Antibody Fv substitutions against an anti-sigma factor antagonist

An arginine projects from a helix of the target, an anti-sigma factor antagonist, among isoleucine and leucine side chains. A lysine lies farther along that helix, and neighboring helices and loops complete the site. All structures and binding effects here are computed estimates that await experimental confirmation.

Target sequence: MQFESKEIGEDLIEVSLTGRLDIQGAAEIDMPFTSVAATKRAGVLVDMSGVDFIASIGIRTLLSAAKALAGRGGKMVLHKPTDLVRSVLVTSGIDNMVPIIDDREAAVAALADSMS

Starting Fv: VH: DVQLQESGPSLVKPSQTLSLTCSVTGDSRTSEYWSWIRKFPGNRLEYMGFVANSGYTYYNPSLKSRISITRDTSKNQYYLDLNSVTTEDTATYYCANIDFDYWGQGTLVTVSA VL: DIVLTQSPATLSVTPGNSVSLSCRASQSESALYHWYQQKSHESPRLLIKYDFILHSGIPSRFSGSGSGTDFTLSINSVETEDFGMYFCQQTHGYSLTFGGGTKLEIK

The two are predicted to dock like this:
């Protein structure tokens, strides 16, 4: 599991995930996500287009990070999950806690709006 | 849907090993982790641990010296071994997936001399 | 170690009335909370997952709410089939902790 982050605007961070969000993948991204969530109030765009599998442990990791961001006044948006991963997220009801937005401009706008 | 069923002895003597089997049937393609939970007399629930289909395990630290959870994915069977039992291990034992949206019916195991 | 305290231990209610069941955690750690119902001689049944998401097939009279260390399961207009034990559960990483339960019984 690869984790990359970059600033894409004032208080806006893009996180790119590549690989499997299983036990090992969740463990590998836990500390990097905490570091991103702990720096300041931020909007976080999570690019999931490189994620080809997600297990329940991976879902818990995403939700814990989203909850930490929300506690600091920030927000998380999931961007472009594959059809398989999207089905798991939607069936599990995760879209009720963290928006899934495929259009990048719409996703960035949603994060920017929540930060004002 | 996924169905889980526990099987094994209902009576175990102190100092022996409690051994249970969880049999999983139905469409389990999205489930990778299988848990054991027990309910004591007085309605207290305790999470015991899980095994992944890969063989990776997690055990509750309170049980770590006595517990082993293993699997045979070709049979869709998952096994609990709890060593050196005492009467305090008397409980109803359940298997479940890691999200706990599928549970077995539970099996009562009594530890008695 | 995380301790989950559920209150009250027993709650008596007349069918048709609404109730709230409390779950308080000893520490706040960005954990996720879940609620289960268990009737006599049955397996636990997942009601609410990830703090407030209603599990598939659960009636909408059930809802979860809360933040920090204080979480609540609400049952709007209790029905006779709702009587039984209710457990909250916290997950944080691989660690899972159950509360001691609240018994919901007919008044």
């Amino acid at each position: 599991m690869q984790f990359e982050s970059k600033e894409i605007g004032e208080d806006l961070i893009e996180v790119s995930l590549t690989g499997r969000l299983d036990i090992q993948g969740a463990a590998e991204i836990d500390m990097p996500f905490t570091s991103v969530a702990a720096t300041k109030r931020a909007g976080v765009l999570v690019d999931m287009s490189g994620v080809d599998f997600i297990a329940s442990i991976g879902i818990r990791t995403l939700l814990s990070a989203a909850k930490a961001l929300a506690g600091r006044g920030g927000k998380m948006v999931l961007h472009k999950p594959t059809d398989l991963v999207r089905s798991v997220l939607v069936t599990s009801g995760i879209d009720n806690m963290v928006p899934i937005i495929d259009d990048r401009e719409a996703a960035v706008a949603a994060l920017a709006d929540s930060m004002s | 849907d996924v169905q889980l069923q526990e099987s094994g002895p209902s009576l175990v003597k102190p100092s022996q090993t409690l051994s249970l089997t969880c049999s999983v049937t139905g469409d389990s393609r999205t489930s990778e982790y299988w848990s054991w939970i027990r309910k004591f007399p007085g309605n207290r629930l305790e999470y015991m641990g899980f095994v992944a289909n890969s063989g990776y395990t997690y055990y509750n630290p309170s049980l770590k010296s006595r517990i082993s959870i293993t699997r045979d994915t070709s049979k869709n069977q998952y096994y609990l071994d709890l060593n050196s039992v005492t009467t305090e291990d008397t409980a109803t034992y359940y298997c479940a997936n890691i999200d706990f949206d599928y549970w077995g019916q539970g099996t009562l195991v009594t530890v008695s001399a | 170690d995380i301790v989950l305290t559920q209150s009250p231990a027993t709650l008596s209610v007349t069918p048709g009335n609404s109730v709230s069941l409390s779950c308080r955690a000893s520490q706040s750690e960005s954990a996720l909370y879940h609620w289960y119902q268990q009737k006599s001689h049955e397996s636990p049944r997942l009601l609410i997952k990830y703090d407030f998401i209603l599990h598939s097939g659960i009636p909408s009279r059930f809802s979860g709410s809360g933040s920090g260390t204080d979480f609540t399961l609400s049952i709007n207009s209790v029905e006779t089939e709702d009587f039984g034990m209710y457990f909250c559960q916290q997950t944080h990483g691989y660690s899972l902790t159950f509360g001691g339960g609240t018994k919901l019984e007919i008044k």

H: and L: mark the binder's heavy and light chains, and target residues carry no prefix. Numbering is sequential along each chain.

1. The variant has aspartate in place of L:Leu32, a CDR-L1 residue resting against Arg60 and Leu63. Given this substitution, the binder is predicted to bind far worse. No reliable bound arrangement emerges, so new contacts cannot be read. Burying a carboxylate beside Leu63 plausibly costs more than any attraction to Arg60 repays. The starting design remains the current lead.

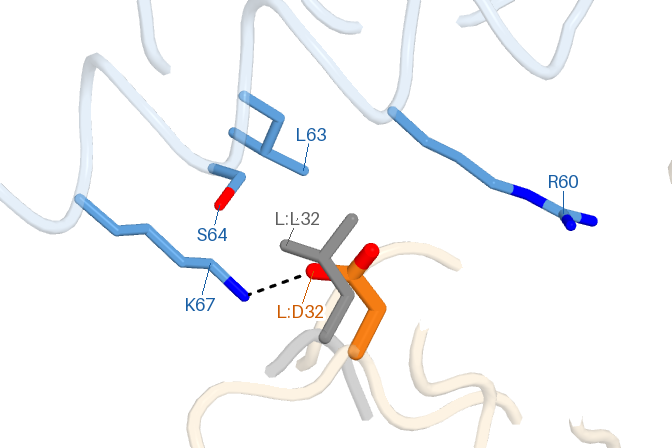
Aspartate in place of L:Leu32, with the old side chain gray, the new one orange, and target residues Arg60, Leu63, Ser64 and Lys67 blue. The close-ups each come from a single predicted structure, whose polar contacts are dashed; the text goes by what most predictions agree on, which may be fewer bonds.

2. CDR-L2 takes glutamate in place of L:Asp51, which forms a salt bridge with Lys67, and leucine in place of L:Ile53, which touches Gly93 and Met97. Once both are introduced, predicted binding weakens, and the pair is dropped. Those contacts persist and L:Tyr50 gains Met97, so the contacts do not explain the loss. The longer acid or the differently branched leucine may fit less comfortably.

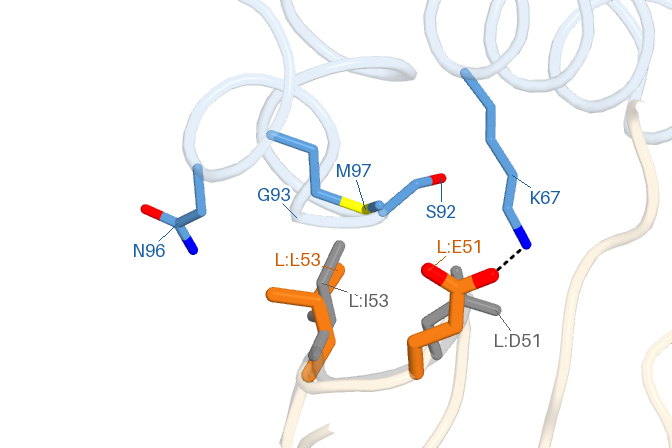
Glutamate in place of L:Asp51 and leucine in place of L:Ile53, with Lys67, Gly93 and Met97.

3. CDR-H3 takes aspartate in place of H:Ile98, which lies against Ile57 and hydrogen-bonds through its backbone to Arg60. The computed call is favorable, and this variant becomes the current lead. H:Asp98 only grazes Ser56 and Arg60. H:Glu32 takes over a hydrogen bond to the Ile23 backbone from H:Tyr33 and meets the like-charged Asp22, while H:Tyr33 leaves Ala55. An acid near Arg60 may help electrostatically, though no salt bridge appears.

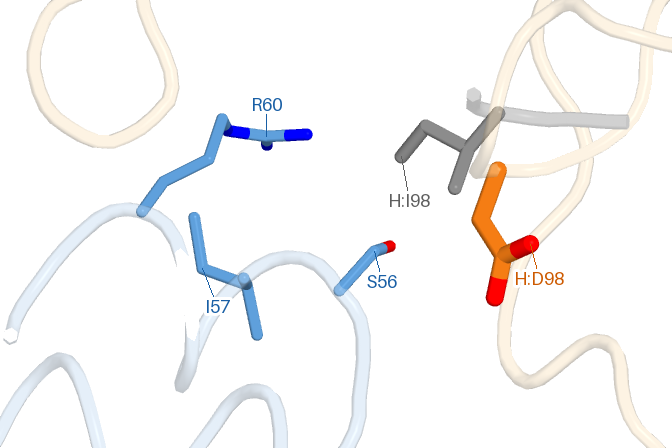
Aspartate in place of H:Ile98, with Ser56, Ile57 and Arg60.

4. The next entry has isoleucine in place of L:Phe52, whose ring meets Met97 from CDR-L2. Predicted verdict: an equivalent binder, not carried forward. Isoleucine scarcely reaches Met97, suggesting that the aromatic contact contributes little.

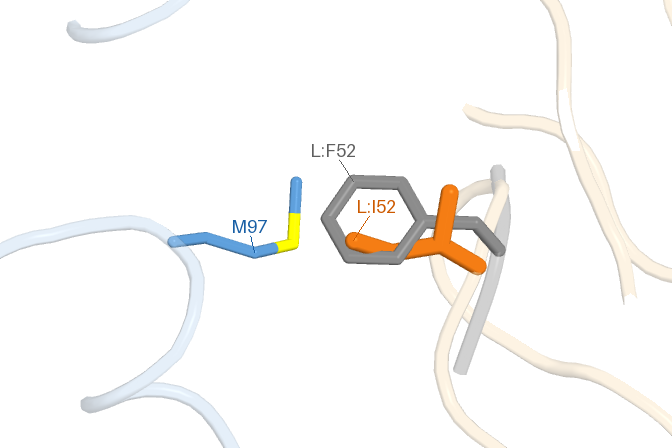
Isoleucine in place of L:Phe52, with Met97.

5. This variant has serine in place of H:Tyr56, which touches Ile23 from CDR-H2, and glycine in place of L:Ser30, which sits against Ser64 and hydrogen-bonds to it through the CDR-L1 backbone. Given both, expected binding is essentially unaltered, and the current lead stands. H:Ser56 makes no lasting contact, L:Gly30 keeps the backbone bond, and L:Glu29 gains a salt bridge with Arg72. Either the tyrosine is dispensable or the other changes offset its loss.

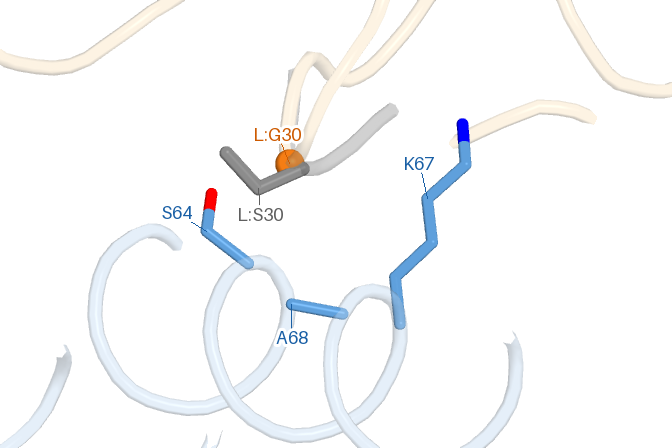
Glycine in place of L:Ser30, with Ser64, Lys67 and Ala68.

6. CDR-L2 takes glycine in place of L:Tyr50, whose ring covers Ile59, Leu63 and Ile94. With this substitution, the binder is predicted to bind worse, so tyrosine stays. Glycine only brushes Leu63 and Met97, and L:Ser30 no longer nestles against Ser64. Removing the ring probably leaves a hydrophobic patch uncovered and may loosen the loop.

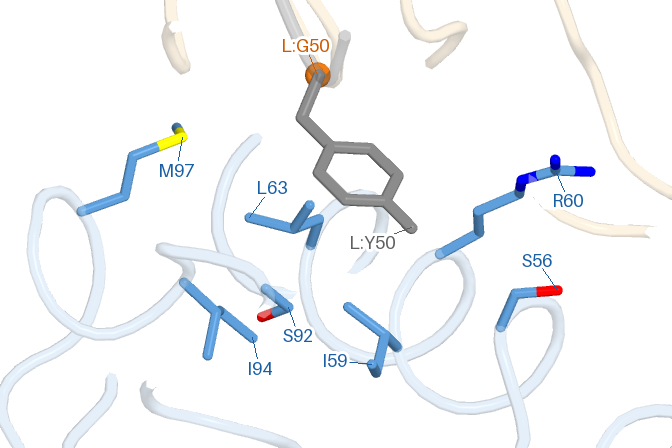
Glycine in place of L:Tyr50, with Ile59, Leu63, Ile94 and Met97.

7. Glycine in place of L:Ser30, the neighbor and backbone hydrogen-bond partner of Ser64, now comes alone. Once it is introduced, predicted binding is neither tighter nor weaker, and the current lead is unchanged. The close packing goes but the hydrogen bond survives, presumably because a main-chain bond needs no side chain.

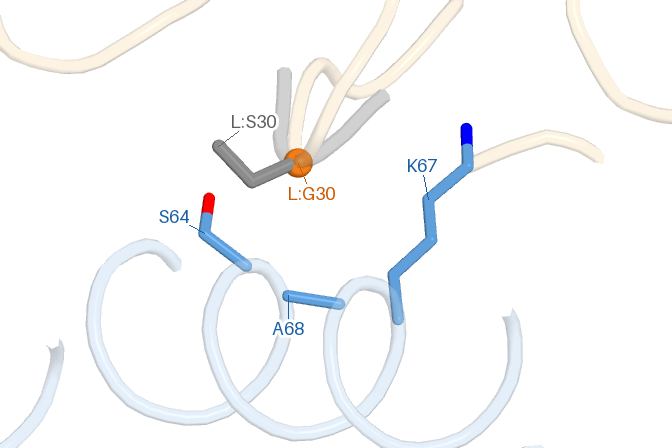
Glycine in place of L:Ser30, with Ser64, Lys67 and Ala68.

8. The variant combines isoleucine in place of L:Phe52, which touches Met97, with valine in place of L:Ile53, which touches Gly93 and Met97. The computed call is neutral, and neither is kept. Both new residues retain those partners, so smaller branched hydrophobes seem sufficient along this edge.

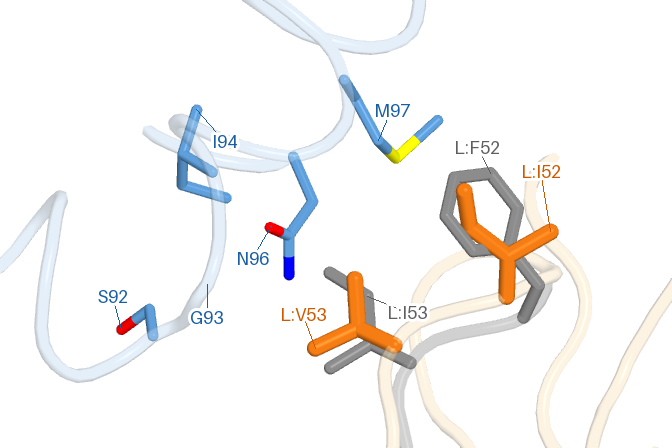
Isoleucine in place of L:Phe52 and valine in place of L:Ile53, with Gly93 and Met97.

9. This entry pairs glycine in place of L:Ser30, beside Ser64, with threonine in place of L:Leu96, a CDR-L3 residue without persistent target contact. Predicted verdict: an improved binder, and both substitutions join H:Asp98 in the current lead. L:Gly30 keeps its bond to Ser64, and L:Thr96 also stays clear of the target. The H:Asp98 backbone gains a hydrogen bond to Arg60, while L:Ile53 eases off Gly93. Since glycine alone is predicted to be neutral, threonine probably matters, by itself or together with glycine, perhaps by shifting how the neighboring loops settle.

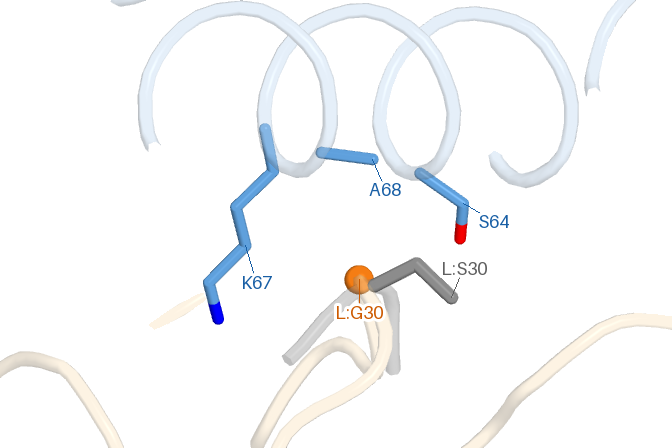
Glycine in place of L:Ser30, with Ser64, Lys67 and Ala68.

10. CDR-H2 takes serine in place of H:Phe50, which presses against Ile23. If given serine here, the binder is expected to bind worse, so phenylalanine stays. Serine hardly reaches Ile23, and H:Glu32 loses both its packing and its hydrogen bond there. New contacts from H:Glu32 to Phe53, H:Tyr33 to Ile57 and H:Tyr56 to Gln24 apparently cannot make up for the poorer enclosure of Ile23.

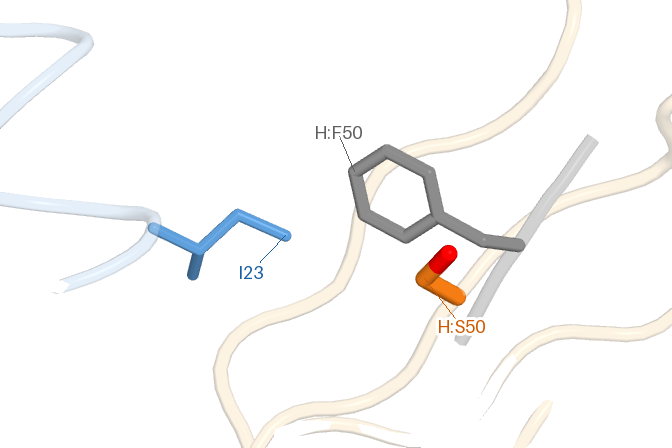
Serine in place of H:Phe50, with Ile23.

11. The variant has threonine in place of L:Leu32, which leans on Arg60 and Leu63. Once it is introduced, the Fv is predicted to become a far weaker binder, and leucine is retained. Threonine touches Leu63 but misses Arg60, which also loses its bond to the H:Asp98 backbone, while L:Ile53 regains Gly93. Together with the aspartate result, this suggests that the position needs enough nonpolar reach to span Leu63 and the arginine's hydrocarbon stem.

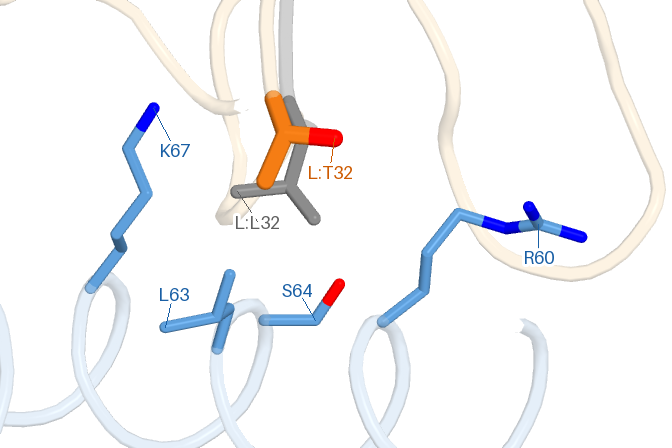
Threonine in place of L:Leu32, with Arg60, Leu63, Ser64 and Lys67.

12. Proline in place of H:Ser28, a CDR-H1 residue with no regular target partner, accompanies isoleucine in place of L:Phe52, which contacts Met97. The computed call is neutral, and the current lead holds. Proline stays off the target, isoleucine skims Met97, and L:Thr91 loses contact with Arg60. Both substituted positions seem peripheral enough to absorb these changes.

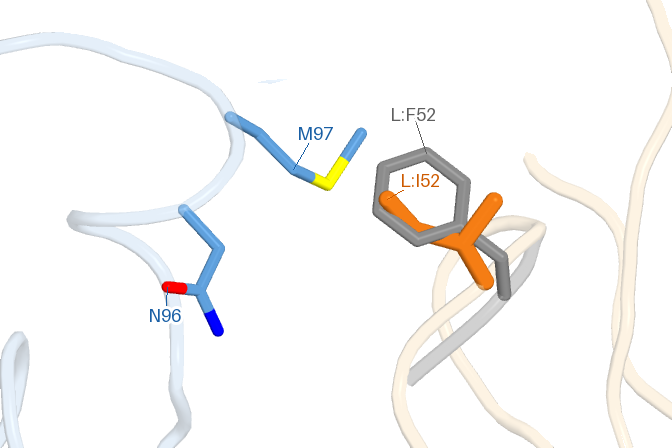
Isoleucine in place of L:Phe52, with Asn96 and Met97.

13. This entry has phenylalanine in place of H:Tyr33, a CDR-H1 residue that touches Ile23 and hydrogen-bonds to Arg60, and leucine in place of L:Phe52, against Met97. Predicted verdict: an impaired binder, set aside. H:Phe33 keeps Ile23 but lacks the hydroxyl for Arg60. L:Leu52 disengages from the target, and L:Ile53 returns to Gly93. The lost hydrogen bond is the likelier cause, since L:Phe52 tolerates replacement by isoleucine, but neither substitution is tested alone.

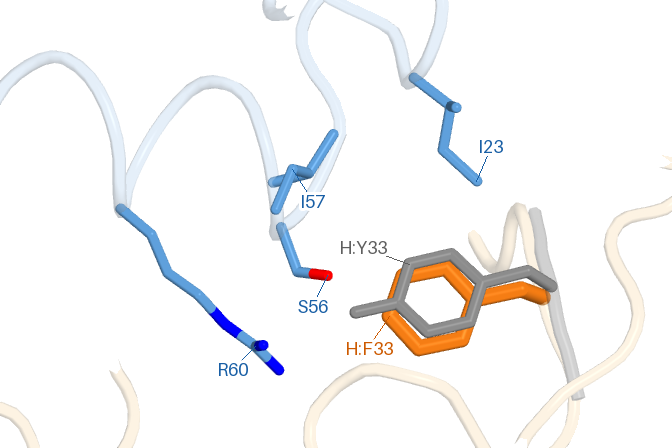
Phenylalanine in place of H:Tyr33, with Ile23, Ser56, Ile57 and Arg60.

14. CDR-L2 takes threonine in place of L:Ile53, which in the current lead only brushes Ser92, Gly93 and Asn96. Given threonine, expected binding is about the same, and it is not adopted. It lightly touches Ser92 and Gly93, while L:Tyr50 gains Ser92 and L:Thr91 leaves Arg60. So loosely engaged a position probably pays little for added polarity.

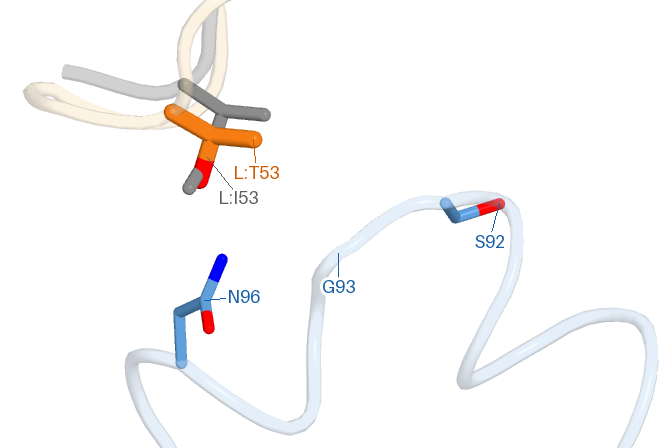
Threonine in place of L:Ile53, with Ser92, Gly93 and Asn96.

15. Valine in place of L:Ile53, at the fringe of Ser92, Gly93 and Asn96, comes with glutamine in place of L:His55, a CDR-L2 residue lacking stable target contact. With both, the binder is predicted to bind no differently, so the current lead stays. Valine settles against Gly93 and glutamine finds no partner, apparently too small a change to matter.

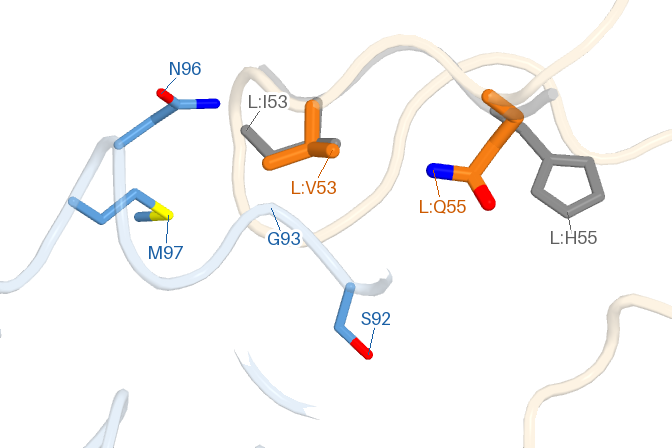
Valine in place of L:Ile53 and glutamine in place of L:His55, with Ser92, Gly93, Asn96 and Met97.

16. Isoleucine in place of L:Phe52, which touches Met97, and valine in place of L:Ile53, loosely beside Ser92, Gly93 and Asn96, are now tried on the lead carrying L:Gly30 and L:Thr96. Once they are introduced, modelled binding is neither tighter nor weaker, and neither is retained. Both touch Met97 and valine also meets Gly93, while L:Thr91 parts from Arg60. This edge again seems to accept several shapes.

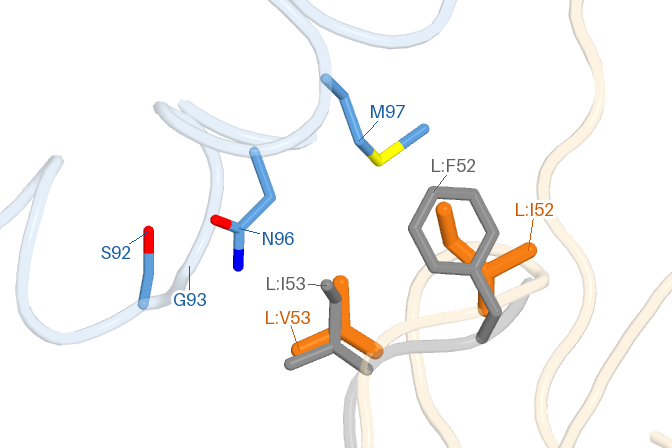
Isoleucine in place of L:Phe52 and valine in place of L:Ile53, with Ser92, Gly93, Asn96 and Met97.

17. CDR-L3 takes threonine in place of L:Tyr94, which lies against Ile23 and Ile57 and hydrogen-bonds to the Ile23 backbone. The computed call is neutral, and tyrosine stays. Threonine keeps both isoleucine contacts without the hydrogen bond, suggesting that this bond adds little.

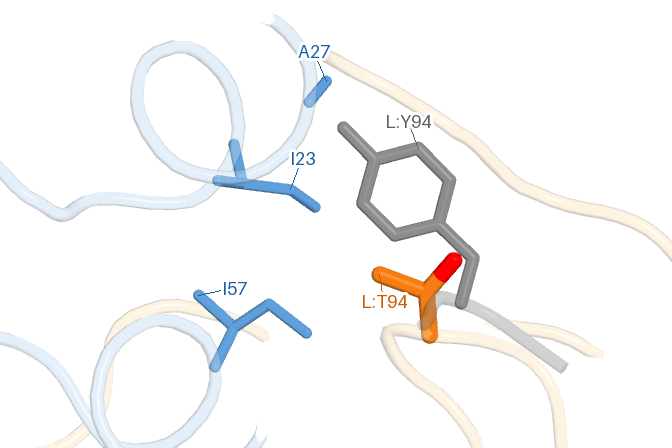
Threonine in place of L:Tyr94, with Ile23, Ala27 and Ile57.

The best design overall is variant 9, with aspartate in place of H:Ile98, glycine in place of L:Ser30 and threonine in place of L:Leu96. It is predicted to bind far better than the starting Fv, with moderate confidence in the modelled interface.

Final Fv: VH: DVQLQESGPSLVKPSQTLSLTCSVTGDSRTSEYWSWIRKFPGNRLEYMGFVANSGYTYYNPSLKSRISITRDTSKNQYYLDLNSVTTEDTATYYCANDDFDYWGQGTLVTVSA VL: DIVLTQSPATLSVTPGNSVSLSCRASQSEGALYHWYQQKSHESPRLLIKYDFILHSGIPSRFSGSGSGTDFTLSINSVETEDFGMYFCQQTHGYSTTFGGGTKLEIK

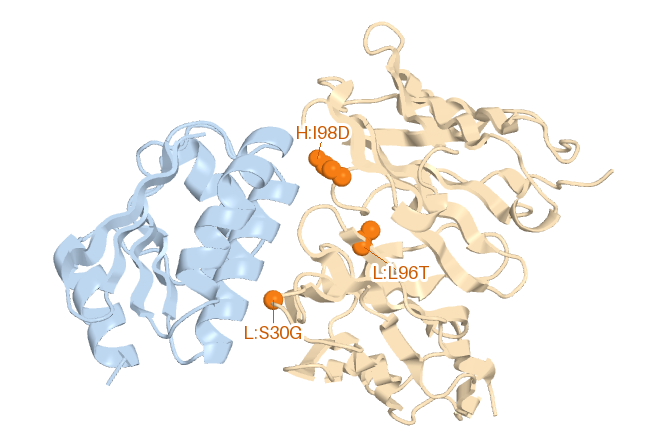
The whole final complex, with the target pale blue, the binder pale orange, and side chains that differ from the start as orange spheres.

The predictions favor a binder that covers the target's exposed hydrophobes and offers polar partners to Arg60. The clearest needs are leucine's nonpolar reach at L:Leu32 across Arg60 and Leu63, a broad ring at L:Tyr50 over Ile59 and Leu63, and a bulky hydrophobe at H:Phe50 against Ile23. Near Arg60 they favor the acidic H:Asp98 and probably the hydroxyl of H:Tyr33, with apparently indirect help from L:Thr96 paired with L:Gly30. L:Asp51 supplies the salt bridge to Lys67, though the preference for a short acid rests only on a double substitution.

L:Phe52, L:Ile53 and L:Tyr94 accept certain smaller side chains without predicted gain. The changes to avoid are short polar or charged replacements for L:Leu32 and removal of the rings of L:Tyr50 or H:Phe50.